Mutating a nanobody against a DUF115 domain-containing protein

The target is a DUF115 domain-containing protein from Actinomycetes.

Target sequence: MEVNDFYWYSRQITDQLAPKISPKYRPIVLASGGAGAWDLAIPILVGALSKEDVVITTAEKDALRELMEFRREPLTYLEQIRTSD

Starting nanobody, numbered sequentially along the chain: EVQLVESGGGLVQPGGSLRLSCAASDYTIIFNLMGWYRQAPGKGREFVAAISYGGRTVYADSVKGRFTISRDNSKNTVYLQMNSLRAEDTAVYYCAALTWISSFELYWGQGTQVTVSS

A model of the two together, with the target as the first chain:
């Protein structure tokens, strides 16, 4: 994965999943992404999804895993997220 | 127990300036993000600005160019310099601190009133 792919996929998954998290976390995620700070936005998005028990698809979880691994972020919160399929 | 203590709010005329401060009580917690939200009467809580532990800043579009966020990691303190204040900036300003190192936890302050009125 190249850095430009990281930015593009981070934006796509954030646009798709941010509506599923509450107003408590959504503005921080969206503002971070809008400023190009995907290294901030993605871990916050993953943490919020886990904390709020949001159910996502396996494809969505796999996309987030790839982004987290690109950043060498811990996968602890990601692995707690339940999938619908 | 983590407490966030805000200060610096008050009454100011349009075009004026205020500087908000917020200190976290527990120096053993590293906050990946500290920042500010605000809530005007009858409205939802709105993101204002945040700053990462490494100094990366994020601003809401409505405050870019007028507000500057900074932090002092040795004091677990975040600051918001608010310049060119407008009536629409009137709100209760809440400090927020977020960590995701050992656990994902978000902490809120009690709020400080900022009123911009002629």
């Amino acid at each position: 994965m190249e850095v430009n792919d990281f930015y593009w996929y981070s934006r796509q998954i954030t646009d798709q999943l941010a509506p599923k998290i509450s107003p408590k976390y959504r503005p921080i995620v969206l503002a971070s992404g809008g400023a190009g700070a995907w290294d901030l936005a993605i871990p916050i998005l993953v943490g919020a999804l886990s904390k709020e028990d949001v159910v996502i698809t396996t494809a969505e979880k796999d996309a987030l895993r790839e982004l987290m691994e690109f950043r060498r972020e811990p996968l602890t919160y990601l692995e707690q997220i339940r999938t619908s399929d | 127990e983590v407490q966030l203590v805000e200060s610096g709010g008050g009454l100011v005329q349009p075009g004026g300036s205020l500087r908000l401060s917020c200190a976290a009580s527990d120096y053993t917690i590293i906050f990946n993000l500290m920042g500010w939200y605000r809530q005007a009467p009858g409205k939802g809580r709105e993101f204002v600005a945040a700053i990462s532990y490494g100094g990366r800043t994020v601003y809401a579009d409505s405050v870019k160019g007028r507000f500057t966020i900074s932090r002092d990691n040795s004091k677990n303190t975040v600051y918001l310099q608010m310049n060119s204040l407008r009536a629409e900036d009137t709100a209760v300003y809440y400090c927020a601190a977020l960590t995701w190192i050992s656990s994902f936890e978000l902490y809120w302050g009690q709020g400080t009133q900022v009123t911009v009125s002629s």

All structures and effects on binding here are computed rather than measured, so they may be mistaken.

1. Q: Binder F104, in CDR3, lies against target Y25, G47, A48, K51 and Y77, and its backbone hydrogen-bonds to Y77. What does F104->R do? A: The variant ranks far lower, so the starting sequence remains the working design. No reliable binding pose emerges. The likely reason is that a flexible, charged arginine cannot replace a flat, nonpolar ring among these tyrosines and small helix residues, especially beside the positive target K51.

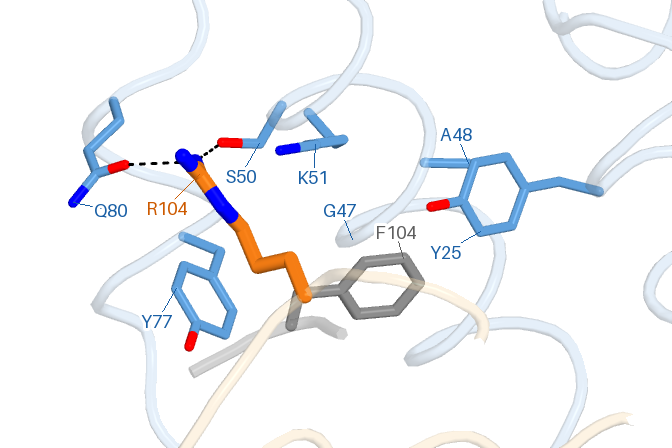
F104->R, with the old side chain gray, the new one orange, and target residues including Y25, K51 and Y77 blue. In every panel, a dashed line is a polar contact in that particular model; a bond that most other predictions lack is treated as absent in the text.

2. Q: In CDR3, W100 rests on target L40 and I44, I101 has no consistent partner, and F104 sits between target Y25 and Y77. How do W100->V, I101->Y and F104->E fare together? A: Predicted affinity decreases sharply, and the mutations are dropped. The nanobody cannot be placed with confidence. A charge in the phenylalanine's site is again a plausible cause, though the other two mutations may contribute.

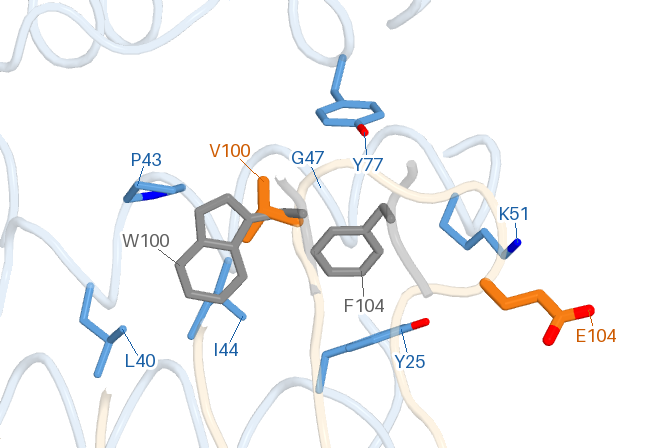
F104->E and W100->V laid onto the earlier pose, near target Y25, L40, I44 and Y77.

3. Q: Binder W100 covers target L40 and I44, binder F104 lies by target Y25 and Y77, and binder L106 meets target K24 and Y25. What follows from W100->F, F104->Y and L106->Y? A: The set is expected to hurt greatly and is not kept. Although all three new residues are aromatic, no dependable pose is found. Perhaps the site around position 104 has no room for a hydroxyl, but this variant cannot single out one mutation.

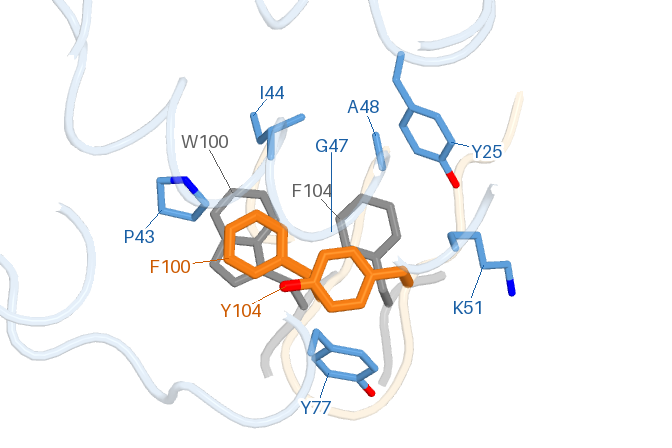
F104->Y and W100->F beside target Y25, P43, I44 and Y77.

4. Q: In CDR3, S102 only grazes target Y77, while L106 contacts target K24 and Y25. What is the effect of S102->D with L106->I? A: The ranking is about the same, and the working design stands. Aspartate still grazes target Y77. Isoleucine keeps target Y25 but loses K24, and binder W100 loses target L40. Position 102 seems peripheral enough to accept a charge, and another nonpolar residue appears adequate at 106.

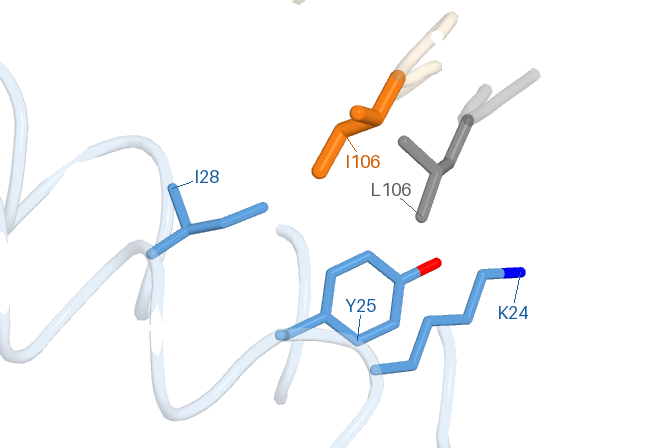
L106->I beside target K24, Y25 and I28.

5. Q: Binder W100 lies on target L40 and I44, and the backbone of binder S103 hydrogen-bonds to target Y77. Where does W100->V with S103->I rank? A: It is roughly level with the working design and is not adopted. Valine contacts target P43 instead, while isoleucine only brushes target Y77, without the hydrogen bond. Unless the mutations offset each other, a smaller nonpolar residue suffices at 100, which casts more suspicion on F104->E in variant 2.

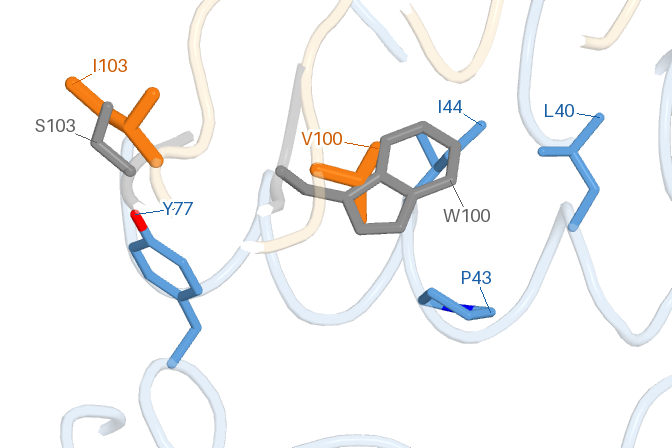
W100->V and S103->I with target L40, P43, I44 and Y77.

6. Q: Binder Y53, in CDR2, has no lasting contact with the target. What happens with Y53->R? A: Predicted affinity increases, and this becomes the working design. Arginine has no steady partner either, although nearby binder R56 now reaches target L40. The contacts do not clearly explain the gain. One possibility is that extra positive charge suits a surface carrying the acidic target residues D39 and E73.

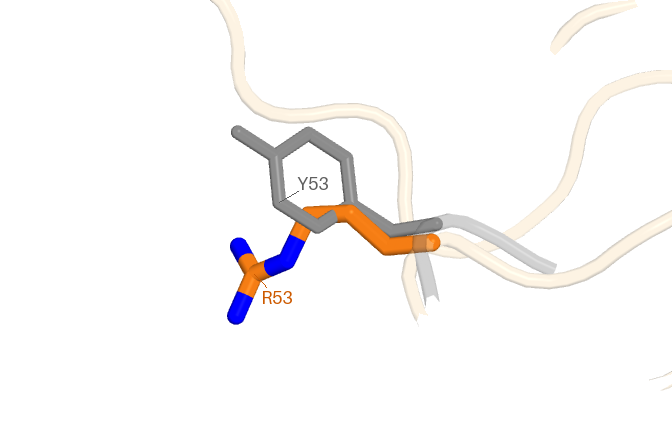
Y53->R, with no target residue close enough to be drawn.

7. Q: L33 in CDR1 touches target I28 and L40, S52 in CDR2 touches target L40, and the binder S103 backbone bonds to target Y77. What comes of L33->M, S52->Y and S103->G? A: The variant ranks lower and is set aside. Methionine keeps only target L40, tyrosine contacts L40 and hydrogen-bonds to the target backbone at D39 and L40, and glycine preserves the Y77 bond. The pose moves: binder Y37 gains target I28, A31 and S32, while binder F47 loses I28 and A31 and binder R56 loses target A37. The added bulk may push the nanobody into a poorer fit despite the new hydrogen bonds.

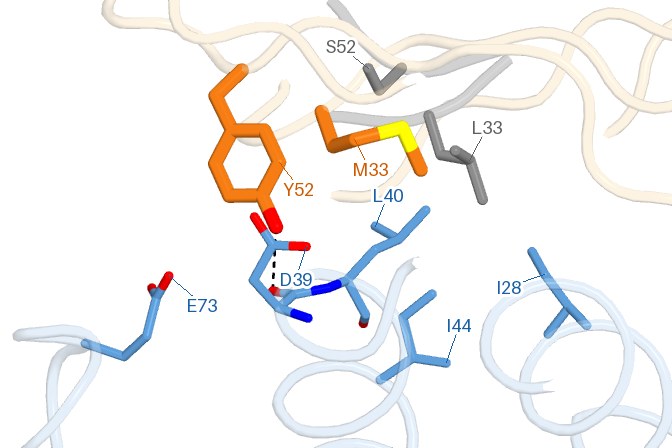
L33->M and S52->Y near target I28, D39 and L40.

8. Q: Binder L33 meets target I28 and L40, binder F104 now lies against target Y25, I44, G47, A48 and Y77, and binder L106 meets target K24 and Y25. How does the complex respond to L33->F, F104->I and L106->R? A: The mutations are predicted to destabilize it severely, and none is retained. No trustworthy pose remains. Crowding at 33, loss of the ring at 104 and a positive charge near target K24 are all possible causes.

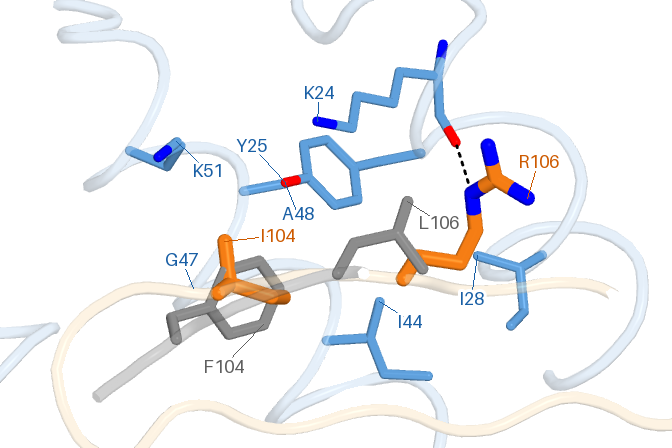
F104->I and L106->R near target K24, Y25, I44 and K51.

9. Q: In CDR2, S52 contacts target L40 and V58 contacts target A31 and S32, while F104 in CDR3 spans target Y25 to Y77. What do S52->T, V58->P and F104->S do? A: They are expected to hurt, so the working design is unchanged. Threonine only skims target L40, proline has no steady contact, and serine just reaches target Y25, K51 and Y77. The nanobody shifts, with its Y37 and L106 replacing its L33 and F47 on target I28. Thinner packing in both loops probably accounts for the decline.

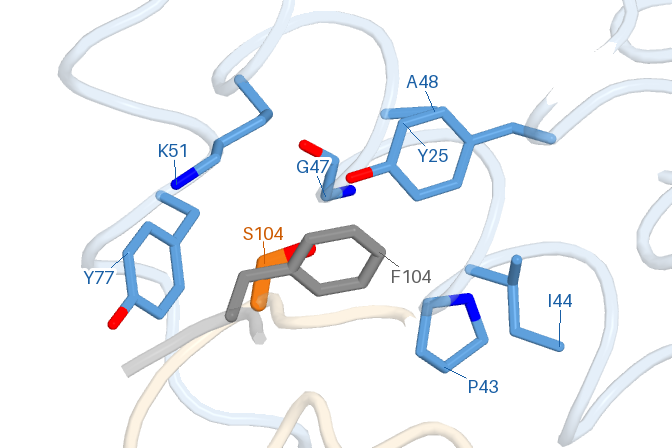
F104->S among target Y25, I44, K51 and Y77.

10. Q: Binder F104 sets its ring against target Y25, I44, G47, A48 and Y77. What is the result of F104->L alone? A: Predicted affinity decreases, and phenylalanine stays. Leucine contacts target Y25, G47, A48 and K51 and makes backbone hydrogen bonds to Y25 and K51, but it loses I44 and Y77. Nonpolar character seems to meet only part of the need, with the broad ring spanning the site better.

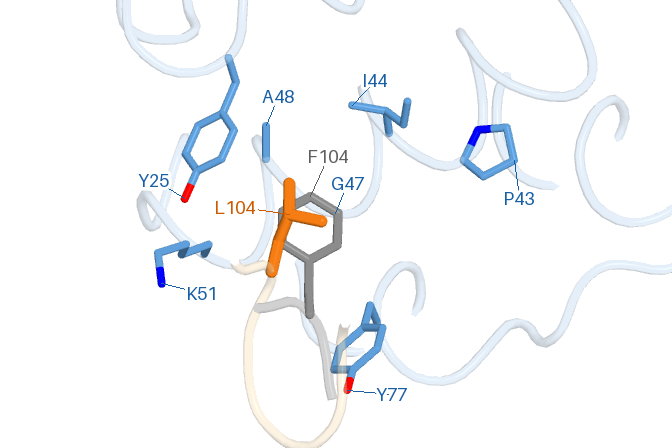
F104->L among target Y25, G47, A48, K51 and Y77.

11. Q: T57 in CDR2 has no regular target contact, and E105 in CDR3 forms a salt bridge with target K51. How does T57->P with E105->Y compare? A: It ranks higher, and both mutations enter the working design. Proline has no steady partner, tyrosine only brushes target K51, and binder R56 loses target L40, so the contacts do not explain the gain. Proline may stiffen CDR2, and the salt bridge may have been worth little, as exposed ones often are.

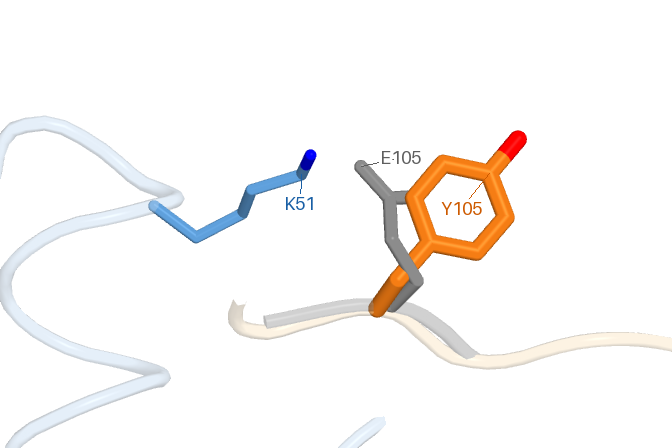
E105->Y beside target K51.

12. Q: Y59 in CDR2 lightly touches target A31, while in CDR3, I101 grazes target Y77 and L106 rests on target K24 and Y25. What about Y59->F, I101->G and L106->F? A: The trio is predicted to stabilize the complex and is carried forward. Both phenylalanines keep their predecessors' contacts, and glycine grazes target P74 and Y77. Binder W100 gains target Y77, although binder S102 and S103 lose backbone bonds to it and binder F104 loses target A48. Glycine may let CDR3 resettle, or the ring at 106 may cover target Y25 better, but neither effect is isolated.

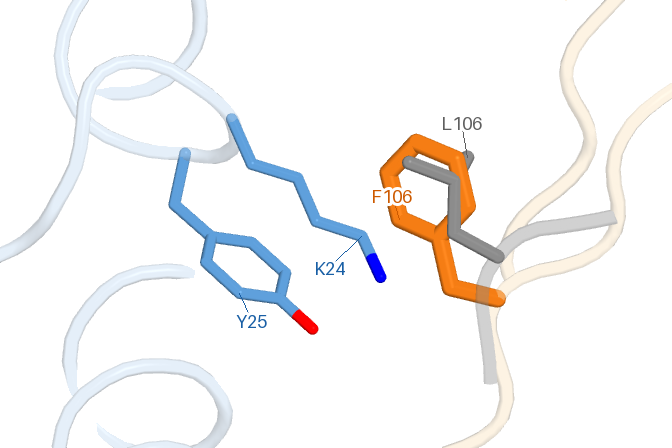
L106->F beside target K24 and Y25.

13. Q: Binder L33 now contacts target I28, binder S52 contacts target L40, and binder G101 skims target P74 and Y77. What is predicted for L33->D, S52->P and G101->A? A: A large decrease in predicted affinity rules the variant out. Its pose is uncertain. Burying aspartate near target I28 would probably be costly, and proline at 52 could distort CDR2.

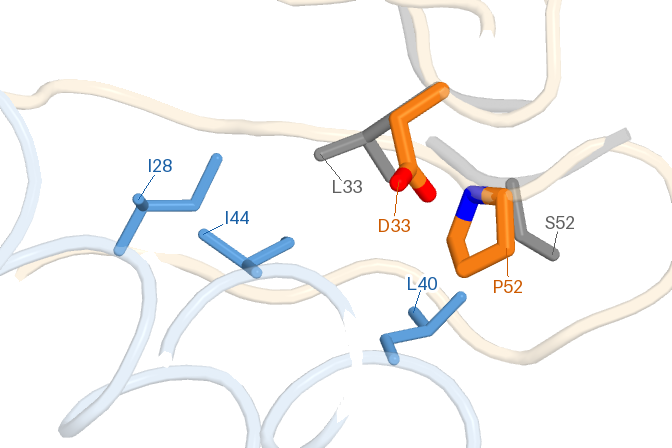
L33->D and S52->P laid onto the earlier pose, near target I28, L40 and I44.

14. Q: Binder L33 touches target I28, binder F59 grazes target A31, and L98 in CDR3 lies on target I44. How do L33->V, F59->H and L98->N perform? A: This variant ranks far lower and is discarded. It has no convincing pose. Placing a polar asparagine against nonpolar target I44 while shortening residue 33 may weaken the middle of the interface, though the separate effects are unknown.

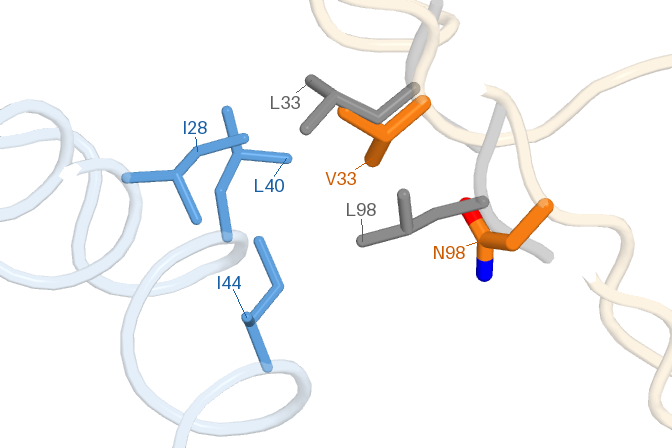
L33->V and L98->N laid onto the earlier pose, near target I28, L40 and I44.

15. Q: Binder R56, in CDR2, lies against target A37 and forms a salt bridge with target D39. What does R56->W change? A: Predicted affinity hardly moves, and arginine stays. Tryptophan keeps the contact with target A37 but gives up the salt bridge. Either that charge pair contributes little, or the broad ring makes up for it.

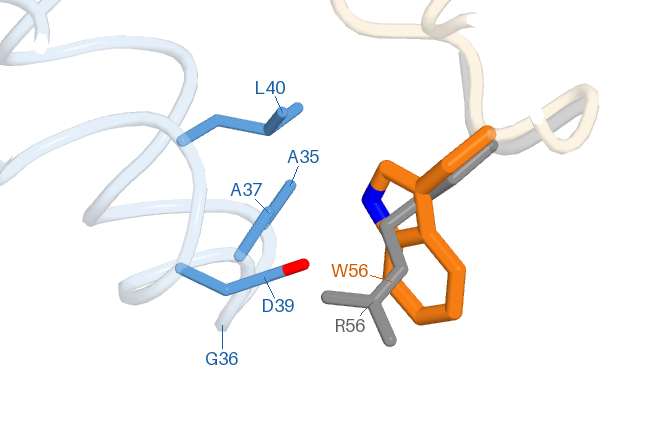
R56->W near target A35, G36, A37 and D39.

16. Q: In CDR1, I30 has no steady partner and L33 contacts target I28. What results from I30->S with L33->P? A: The pair is expected to help and joins the working design. Proline rests on target L40, and CDR2 gains polar contacts: binder S52 and the G54 backbone hydrogen-bond to target D39, and binder R53 forms a salt bridge with target E73. Binder Y37 and F106 lose target K24, and binder L98 loses target I44. A reshaped CDR1 may help CDR2 approach the acidic residues, though either mutation could be responsible.

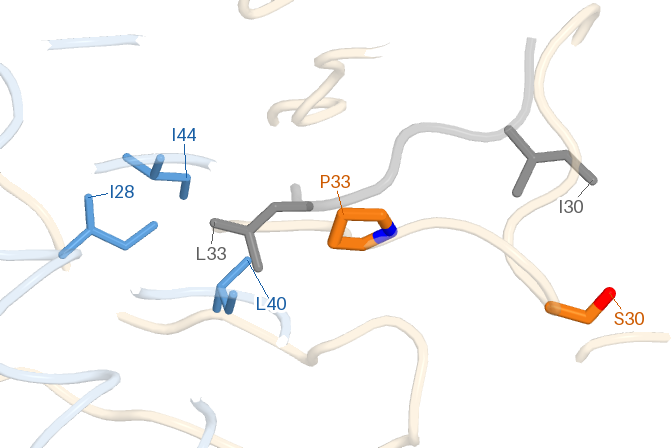
L33->P and I30->S with target I28, L40 and I44.

17. Q: Binder P57 grazes target A35, while binder F104 contacts target Y25, I44, G47, K51 and Y77, with backbone bonds to K51 and Y77. How do P57->I and F104->V fare? A: They are predicted to destabilize the complex greatly and are not kept. Isoleucine still grazes target A35, while valine retains target Y25, I44 and G47 but loses K51 and Y77. Binder F47, S52 and R56 also lose contacts. The missing ring is the likely cause, although removing the proline may add to the cost.

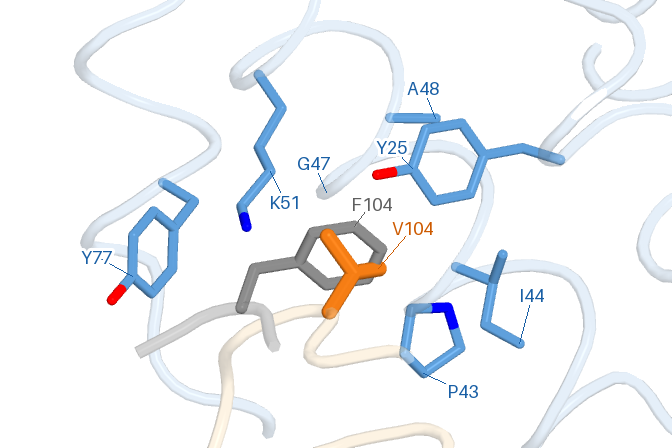
F104->V among target Y25, I44, G47, K51 and Y77.

The best design overall is variant 16, which carries I30->S, L33->P, Y53->R, T57->P, Y59->F, I101->G, E105->Y and L106->F. It ranks far higher than the start, and its interface is predicted with confidence.

Final sequence: EVQLVESGGGLVQPGGSLRLSCAASDYTISFNPMGWYRQAPGKGREFVAAISRGGRPVFADSVKGRFTISRDNSKNTVYLQMNSLRAEDTAVYYCAALTWGSSFYFYWGQGTQVTVSS

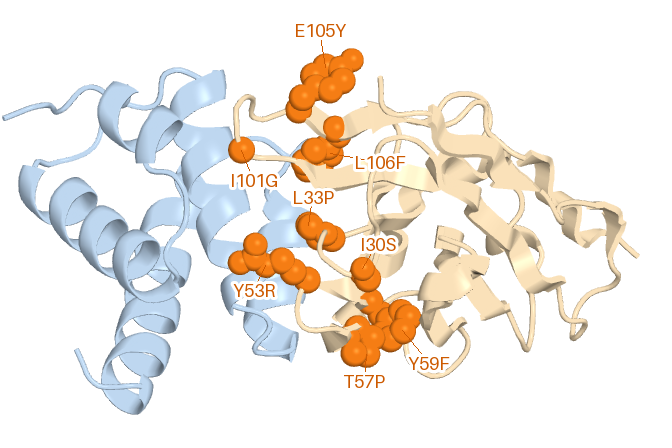
The final complex, with the target pale blue, the binder pale orange and the side chains that differ from the start as orange spheres.

Against this target, the predictions most consistently favor phenylalanine at binder position 104, among target Y25, I44, G47, K51 and Y77. Every variant that replaces it ranks lower, although only leucine is tested alone. They also favor nonpolar cover around it: W100 on target L40, P43 and I44, where valine may suffice, and F106 on target Y25 and I44. Framework F47 and CDR2 V58 cover the target stretch from P27 to A35, and the CDR3 backbone hydrogen-bonds to target Y77.

Near target D39 and E73, the favored CDR2 has a small hydrogen-bonding serine at 52 and arginine at 53, while 56 accepts arginine or tryptophan. Prolines at 33 and 57 and glycine at 101 appear in favorable combinations, suggesting that loop shape matters too. The predictions argue against combinations that put bulk or proline at 52, proline at 58, or charged or polar side chains at 33, 98 and 104, which face largely nonpolar parts of the target.